The target is a HEAT repeat domain-containing protein from Morganellaceae.

Target sequence: MKKTIVENLVKLTYGSNNDVKIAAINALGDYKCSIEQQDAIERLLVLCNDYNREIAVASIYSLSKLAKFFYGDLT

Starting nanobody (VHH), numbered sequentially along the chain: QLQLVESGGGLVQAGGSMRLSCAASGSISGFAMGWHRQAPGKQRELVAAINILGTRYDDSVKGRFTISRDNTKNTVYLQMNSLKVEDTAVYYCARGITESSEDAYWGQGTQVTVSS

Structure prediction before any mutation:
Amino acid sequence: MKKTIVENLVKLTYGSNNDVKIAAINALGDYKCSIEQQDAIERLLVLCNDYNREIAVASIYSLSKLAKFFYGDLT
Amino acid sequence: QLQLVESGGGLVQAGGSMRLSCAASGSISGFAMGWHRQAPGKQRELVAAINILGTRYDDSVKGRFTISRDNTKNTVYLQMNSLKVEDTAVYYCARGITESSEDAYWGQGTQVTVSS
């Protein structure tokens, strides 16, 4: 089965390279289709509490962007 | 291939109520679901959405329509109260709530006609 862009971005957040992780987290927040998949939202919620401060901050911003989109700007 | 089948549409008088159901052929758990509608000569529009964050409604139906889901039955519902003539449309259930959904699945639609 072909994996979606969202599924691939979520997979990249599990890697060991923090620069790639942060890039994937930011991309999830900028890609509005992320609100459609529970795994993306759940992953960001976990990462908001990451001990790496850059990862935690990026995850908080990305989750905030997706919540703002869901409740505001679906178009 | 996921199939979505809407039911419960029909003719109703203004001020009345109607409940639409959407039966999925497989699990919809883990995915956002939406109800959309298309009136004659108009573009299809998102009416209500449900995901892990909660529910969201178009301003034109707030306080009158309620989306809900029962994941054990793979079913999504739209309760429509205080119906108006302008609610007349074909209503579609979808797995997808954005314009650019990667793997959207759509039902065939159910007609709702509100007469005055």

All structures here are computed, and the effects on binding are predictions that no experiment has tested.

The first trial makes Thr98→Leu in the binder's CDR3, and predicted affinity is much higher than for the starting design. Threonine lies against target Ile35, Glu36 and Phe69 and hydrogen-bonds to Glu36 through both backbone and side chain. Leucine gives up the side-chain bond and, in this model, the Ile35 contact, but reaches target Lys32, Cys33 and Leu74, while binder Leu46 loses touch with Leu74. The broader nonpolar packing probably outweighs the lost hydrogen bond. This variant becomes the current lead.

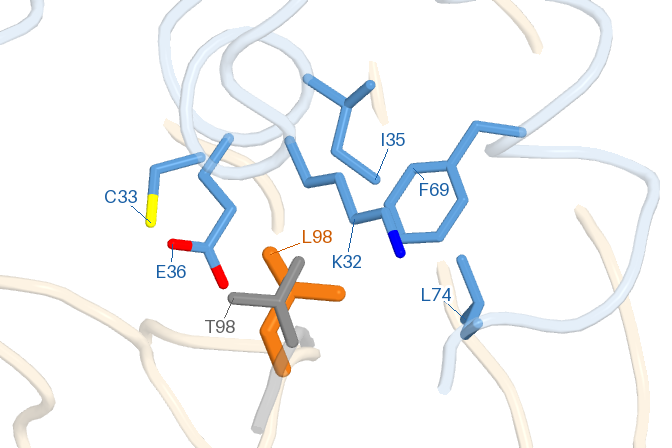
Thr98→Leu among target Lys32, Cys33, Ile35, Glu36, Phe69 and Leu74, with the old side chain gray, the new one orange and target residues blue. These views use one predicted model apiece and draw its polar contacts as dashes; the text goes by what most predictions agree on, which may be fewer bonds.

Leu98→Tyr, at the same position, scores far below the current lead. The ring keeps target Lys32, Cys33 and Glu36 and adds Ile35, but loses Phe69 and Leu74. Nearby, binder Arg56 loses its hydrogen bonds to the backbone of target Phe70 and Gly72, and binder Leu53 takes over from Ile97 against target Ile35. A large, rigid ring seems to fit here only by disturbing its neighbors, and Leu98 stays.

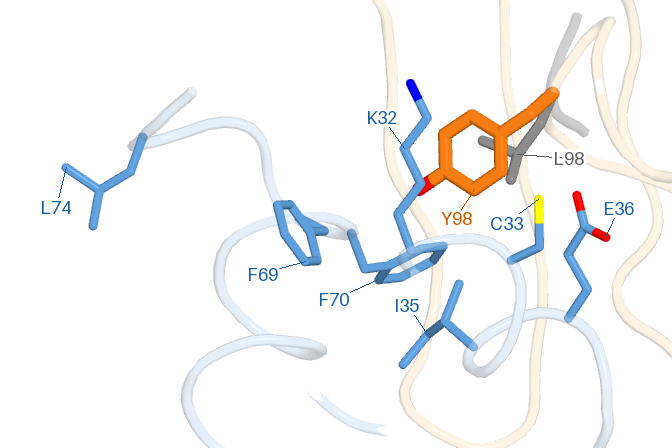
Leu98→Tyr with target Lys32, Cys33, Ile35, Glu36, Phe69, Phe70 and Leu74.

Thr55→Tyr in CDR2 leaves predicted binding essentially unchanged. Both residues only graze target Phe70 and Tyr71, so the added ring finds no real packing despite having aromatic neighbors. The current lead keeps Thr55.

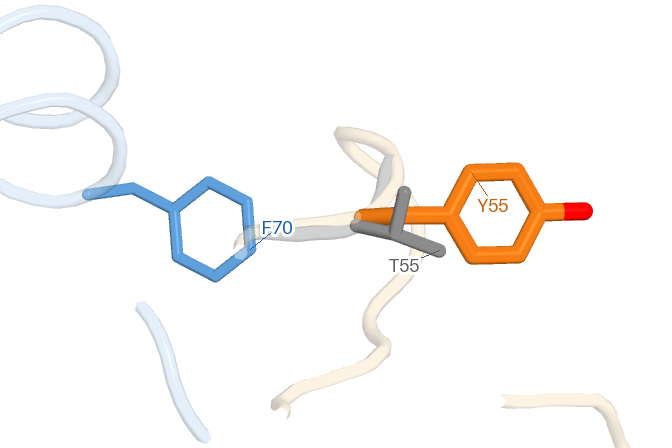
Thr55→Tyr beside target Phe70.

Glu102→Ser in CDR3 is expected to hurt binding. The glutamate rests against target Thr4, Ile5, Tyr31 and Cys33 and hydrogen-bonds to both Tyr31 and the Ile5 backbone. Serine makes no consistent contact with the target, presumably because it cannot span the gap, and the mutation is dropped.

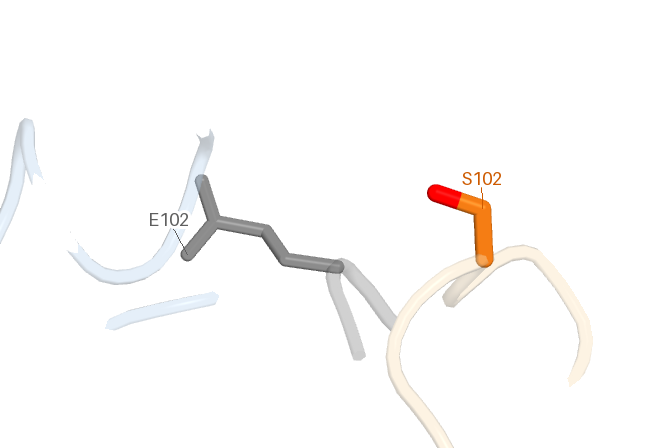
Glu102→Ser, with the old binder laid onto the new pose and no target residue close enough to draw.

The next trial pairs Gly96→Ala with Ser100→Asp, both in CDR3, and is predicted to improve binding. The contacts do not explain why: before and after, position 96 only brushes target Glu36, and position 100 target Cys33. Alanine might stiffen the loop, or aspartate might alter its electrostatics, but neither mutation can be credited separately. Both are carried into the current lead.

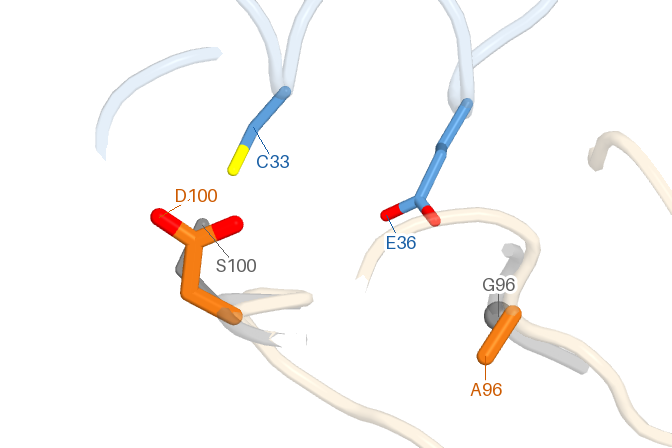
Gly96→Ala and Ser100→Asp with target Cys33 and Glu36.

With Ala32→Met in the binder's CDR1, predicted affinity is much lower. Alanine sits against target Glu36, and their backbones share a hydrogen bond. Methionine adds contact with target Ile35 but loses that bond. Other contacts shift too: binder Phe31 leaves target Gln37, binder Leu98 loses the contact with target Ile35 that it has in the current lead, and binder Glu102 trades target Thr4 for Lys2. Binder Arg95 also ends up near the like charge of target Lys3. The longer side chain probably wedges apart two closely approaching backbones, and alanine is retained.

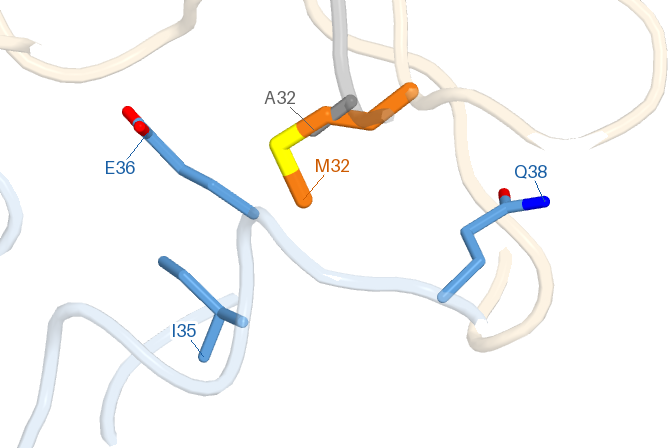
Ala32→Met with target Ile35, Glu36 and Gln38.

Glu102→Arg scores below the current lead. Arginine forms no lasting contact with the target, so the hydrogen bonds to target Ile5 and Tyr31 disappear, and binder Leu98 also slips off target Ile35. Length alone is apparently not enough. A carboxylate accepts hydrogen bonds whereas arginine donates them and reverses the charge, which may be the mismatch here. Glu102 stays.

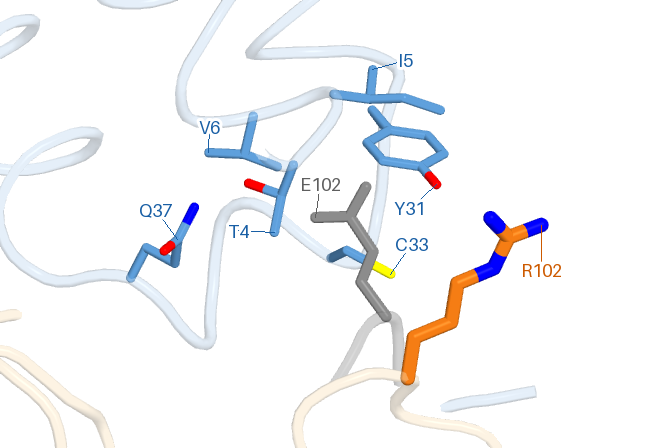
Glu102→Arg with target Thr4, Ile5, Val6, Tyr31, Cys33 and Gln37.

Combining Asn51→Trp in CDR2 with Glu102→Tyr is predicted to impair binding severely. Asn51 hydrogen-bonds to the backbone of target Ile35 and touches Phe70. Tryptophan loses that bond while spreading over target Ile35, Ile41, Leu66, Ala67 and Phe70, and Tyr102 exchanges all the glutamate's contacts for one with target Lys3. Binder Asp103 gains a salt bridge to that lysine, but the backbone bonds from binder Gly30 and Ala32 to target Gln38 and Glu36 are gone. Extra hydrophobic contact seems a poor trade for this hydrogen bonding, although the two mutations cannot be disentangled. Neither is kept.

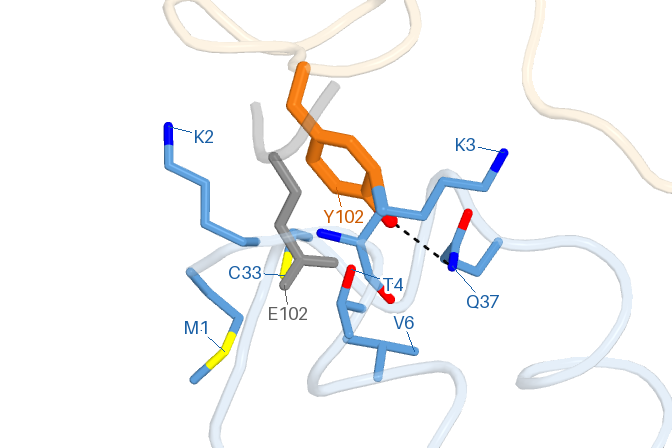
Glu102→Tyr with target Met1, Lys2, Lys3, Thr4, Val6, Cys33 and Gln37.

Leu98→Thr, which restores the starting residue, is expected to hurt. Threonine recovers its side-chain hydrogen bond to target Glu36 and touches Phe69, but lets go of Lys32, Cys33 and Leu74. This agrees with the first trial and suggests that leucine's reach still matters with Ala96 and Asp100 in the loop. The current lead is unchanged.

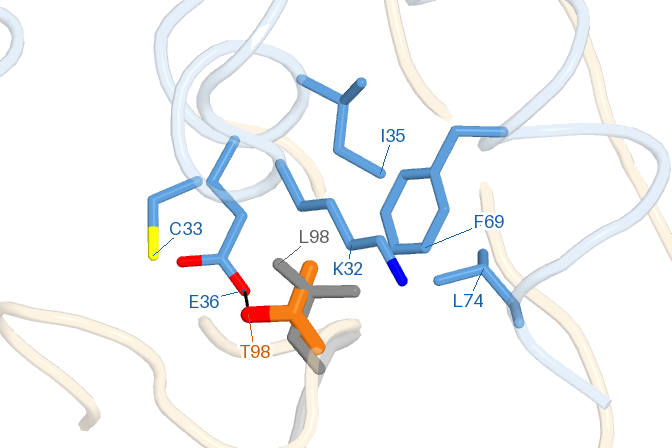
Leu98→Thr with target Lys32, Cys33, Ile35, Glu36, Phe69 and Leu74.

Glu102→Ser, now made alongside the existing Ala96 and Asp100, again lowers predicted affinity. Serine holds none of the glutamate's contacts with target Thr4, Ile5, Tyr31 and Cys33, and binder Phe31 comes away from target Gln37. The altered loop appears to depend on the glutamate as it did before, and serine is set aside.

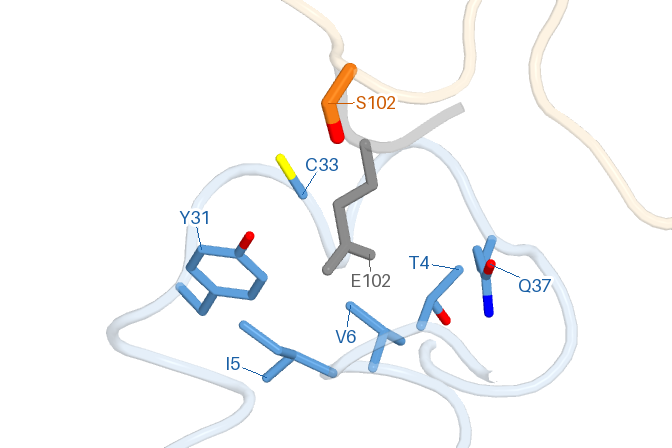
Glu102→Ser with target Thr4, Ile5, Val6, Tyr31, Cys33 and Gln37.

Arg56→Lys in CDR2 together with Glu102→Asp scores below the current lead. Lysine still lies against target Phe70 and Leu74 and bonds to the Gly72 backbone, but its other backbone partner shifts from Phe70 to Tyr71, and packing against Tyr71 is lost. The shorter aspartate retains only the hydrogen bond to target Tyr31, while binder Asp103 picks up target Thr4. Since both charges are preserved, the cost probably comes from reach or geometry at one or both sites. The pair is not carried forward.

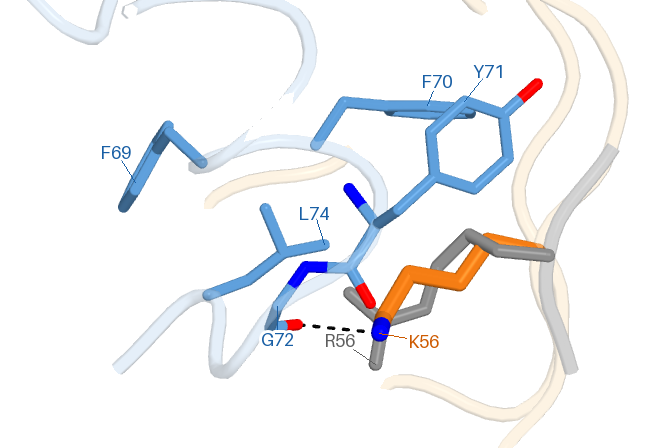
Arg56→Lys with target Phe69, Phe70, Tyr71, Gly72 and Leu74.

For Asn51→Asp with Leu98→Ser, predicted affinity is far lower. The variant cannot be placed reliably on the target, so there are no new contacts to interpret. In principle, aspartate cannot donate a hydrogen bond to the target Ile35 backbone as asparagine can, and serine offers little of leucine's nonpolar surface, but these explanations remain conjecture. Both mutations are discarded.

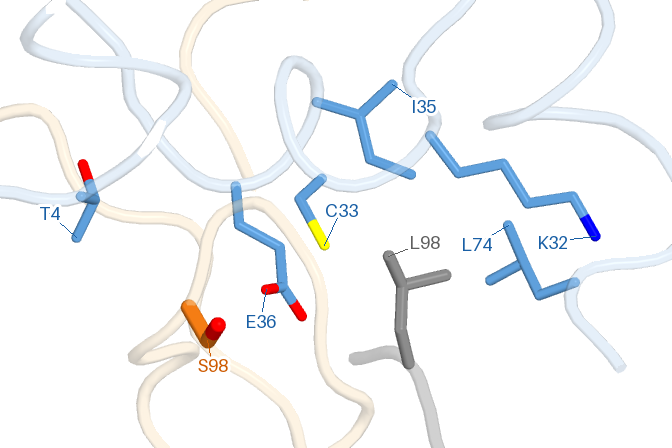
Leu98→Ser, with the variant laid onto the earlier design's pose, near target Thr4, Lys32, Cys33, Ile35, Glu36 and Leu74.

Asn51→Leu with Glu102→Leu is expected to hurt binding greatly. Leu51 touches target Ile35 and Phe70, but its side chain cannot form the hydrogen bond to the Ile35 backbone. Leu102 keeps only target Cys33. Binder Ile52 also loses its backbone bond to target Gln38, and binder Leu98 its contact with target Ile35. Nonpolar groups of roughly similar size seem unable to replace the polar ones, though each position's share of the loss is unknown. The current lead stands.

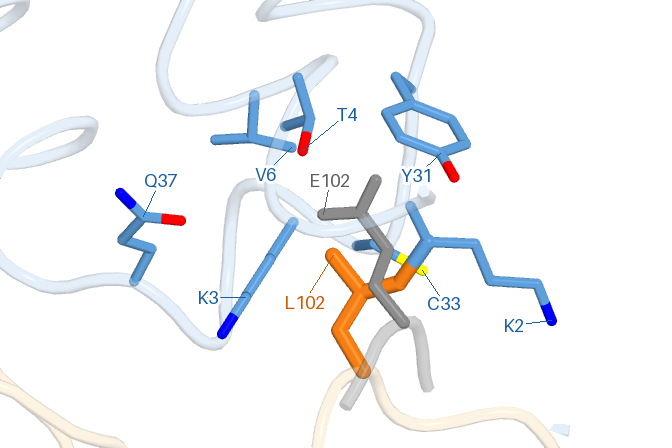
Glu102→Leu with target Lys2, Lys3, Thr4, Val6, Tyr31, Cys33 and Gln37.

Glu102→Gln is predicted to impair binding. Glutamine still reaches target Thr4 and Tyr31 but makes neither of the glutamate's hydrogen bonds and leaves Ile5 and Cys33, while binder Arg56 loses contact with target Tyr71. Because glutamine and glutamate are nearly the same shape, this points to the carboxylate itself as the useful feature. Glu102 is retained.

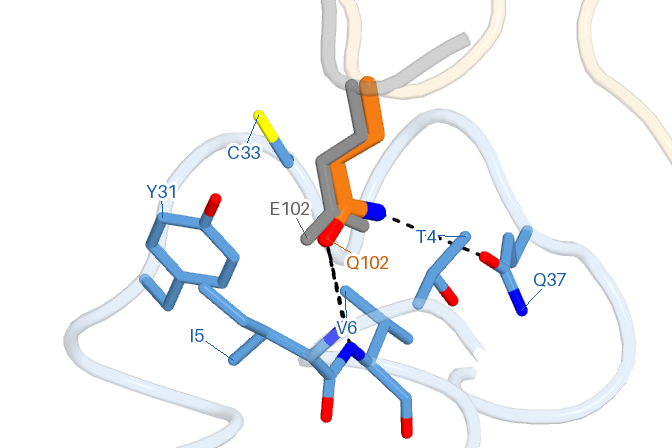
Glu102→Gln with target Thr4, Ile5, Val6, Tyr31, Cys33 and Gln37.

Ile97→Val in CDR3 scores below the current lead. Valine preserves the backbone hydrogen bond and packing with target Glu36 but no longer reaches Ile35 or Phe70, and binder Arg56 again parts from target Tyr71. Isoleucine's extra carbon probably fills the space between the two hydrophobic target side chains, and Ile97 stays.

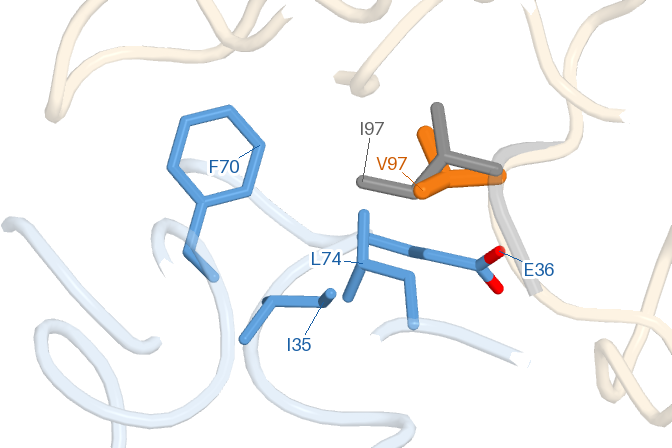
Ile97→Val with target Ile35, Glu36, Phe70 and Leu74.

Ile52→Leu in CDR2 is expected to help. Both isomers lie against target Gln38, Ile41 and Glu42 and bond to Gln38 through their backbone. Elsewhere, binder Asn51 gains contact with target Ile41, and binder Ser29 loses a backbone bond to target Gln38. Leucine's different branching may sit more comfortably on this helix, but the contacts give no clear explanation. Leu52 joins the current lead.

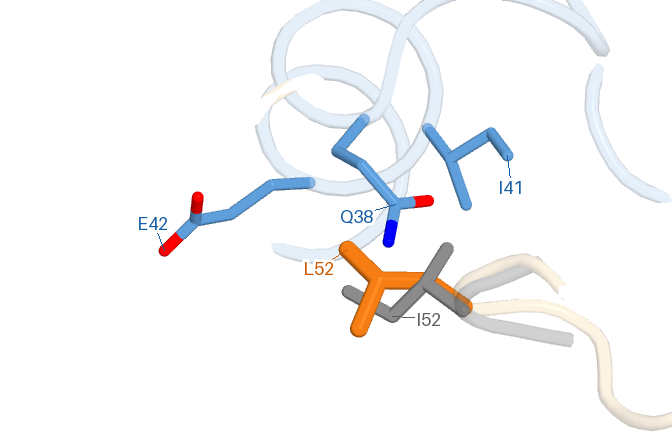
Ile52→Leu with target Gln38, Ile41 and Glu42.

Leu52→Ile with Leu98→Phe gives lower predicted affinity. Ile52 keeps the same packing partners but here lacks the backbone bond to target Gln38, and binder Asn51 loses target Ile41. Phe98 covers most of what leucine did but misses target Leu74, while binder Asp103 gains target Thr4. Undoing the previous gain could account for the decline by itself, so the effect of phenylalanine is uncertain. Neither mutation is kept.

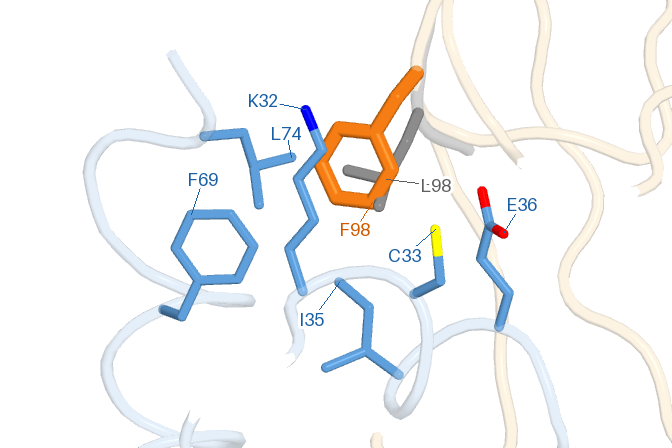
Leu98→Phe with target Lys32, Cys33, Ile35, Glu36, Phe69 and Leu74.

The best design of the series carries Ile52→Leu, Gly96→Ala, Thr98→Leu and Ser100→Asp. It scores far above the starting design, and its interface is predicted with confidence.

Final sequence: QLQLVESGGGLVQAGGSMRLSCAASGSISGFAMGWHRQAPGKQRELVAAINLLGTRYDDSVKGRFTISRDNTKNTVYLQMNSLKVEDTAVYYCARAILEDSEDAYWGQGTQVTVSS

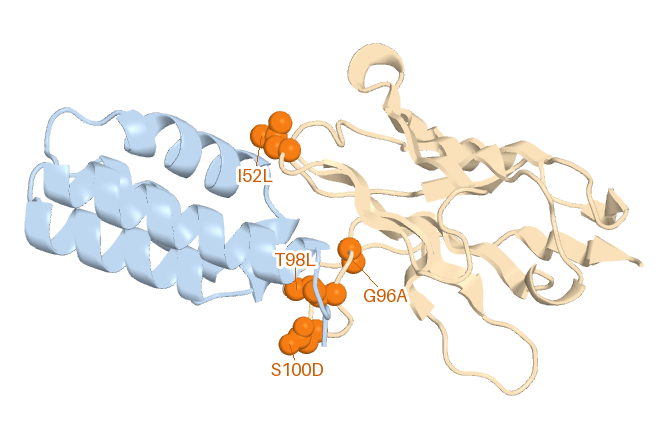
The whole final complex, with the target pale blue, the binder pale orange and the side chains that differ from the start as orange spheres.

Against this target, the predictions favor a binder that holds the stretch from Ile35 to Gln38 with hydrogen bonds and surrounds them with closely fitting aliphatic side chains. The backbones of binder Ala32, Ile97 and Leu98 bond to target Glu36, as does Ser101, while those of binder Gly30 and Leu52 bond to target Gln38. Binder position 32 does better small. Asparagine, which bonds to the target Ile35 backbone, is the safest choice at 51, although its replacements were only tried alongside other mutations.

For packing, the models prefer leucine at 98, spanning target Lys32 and Cys33 to Phe69 and Leu74; isoleucine at 97, against target Ile35 and Phe70; and leucine at 52, against target Gln38, Ile41 and Glu42. Binder Ala49, Leu53 and Arg56 further enclose target Phe70, and Arg56 also bonds to the backbone there. Position 102 favors glutamate, apparently for a carboxylate that reaches both target Tyr31 and the Ile5 backbone. Ala96 and Asp100 are favored as a pair despite making little contact, whereas tyrosine at 55 adds nothing.

The predictions argue against bulk at binder position 32, tyrosine or threonine at 98, a shorter side chain at 97 and replacement of Glu102. More generally, they disfavor added hydrophobic contact that comes at the cost of hydrogen bonds to the target's backbone.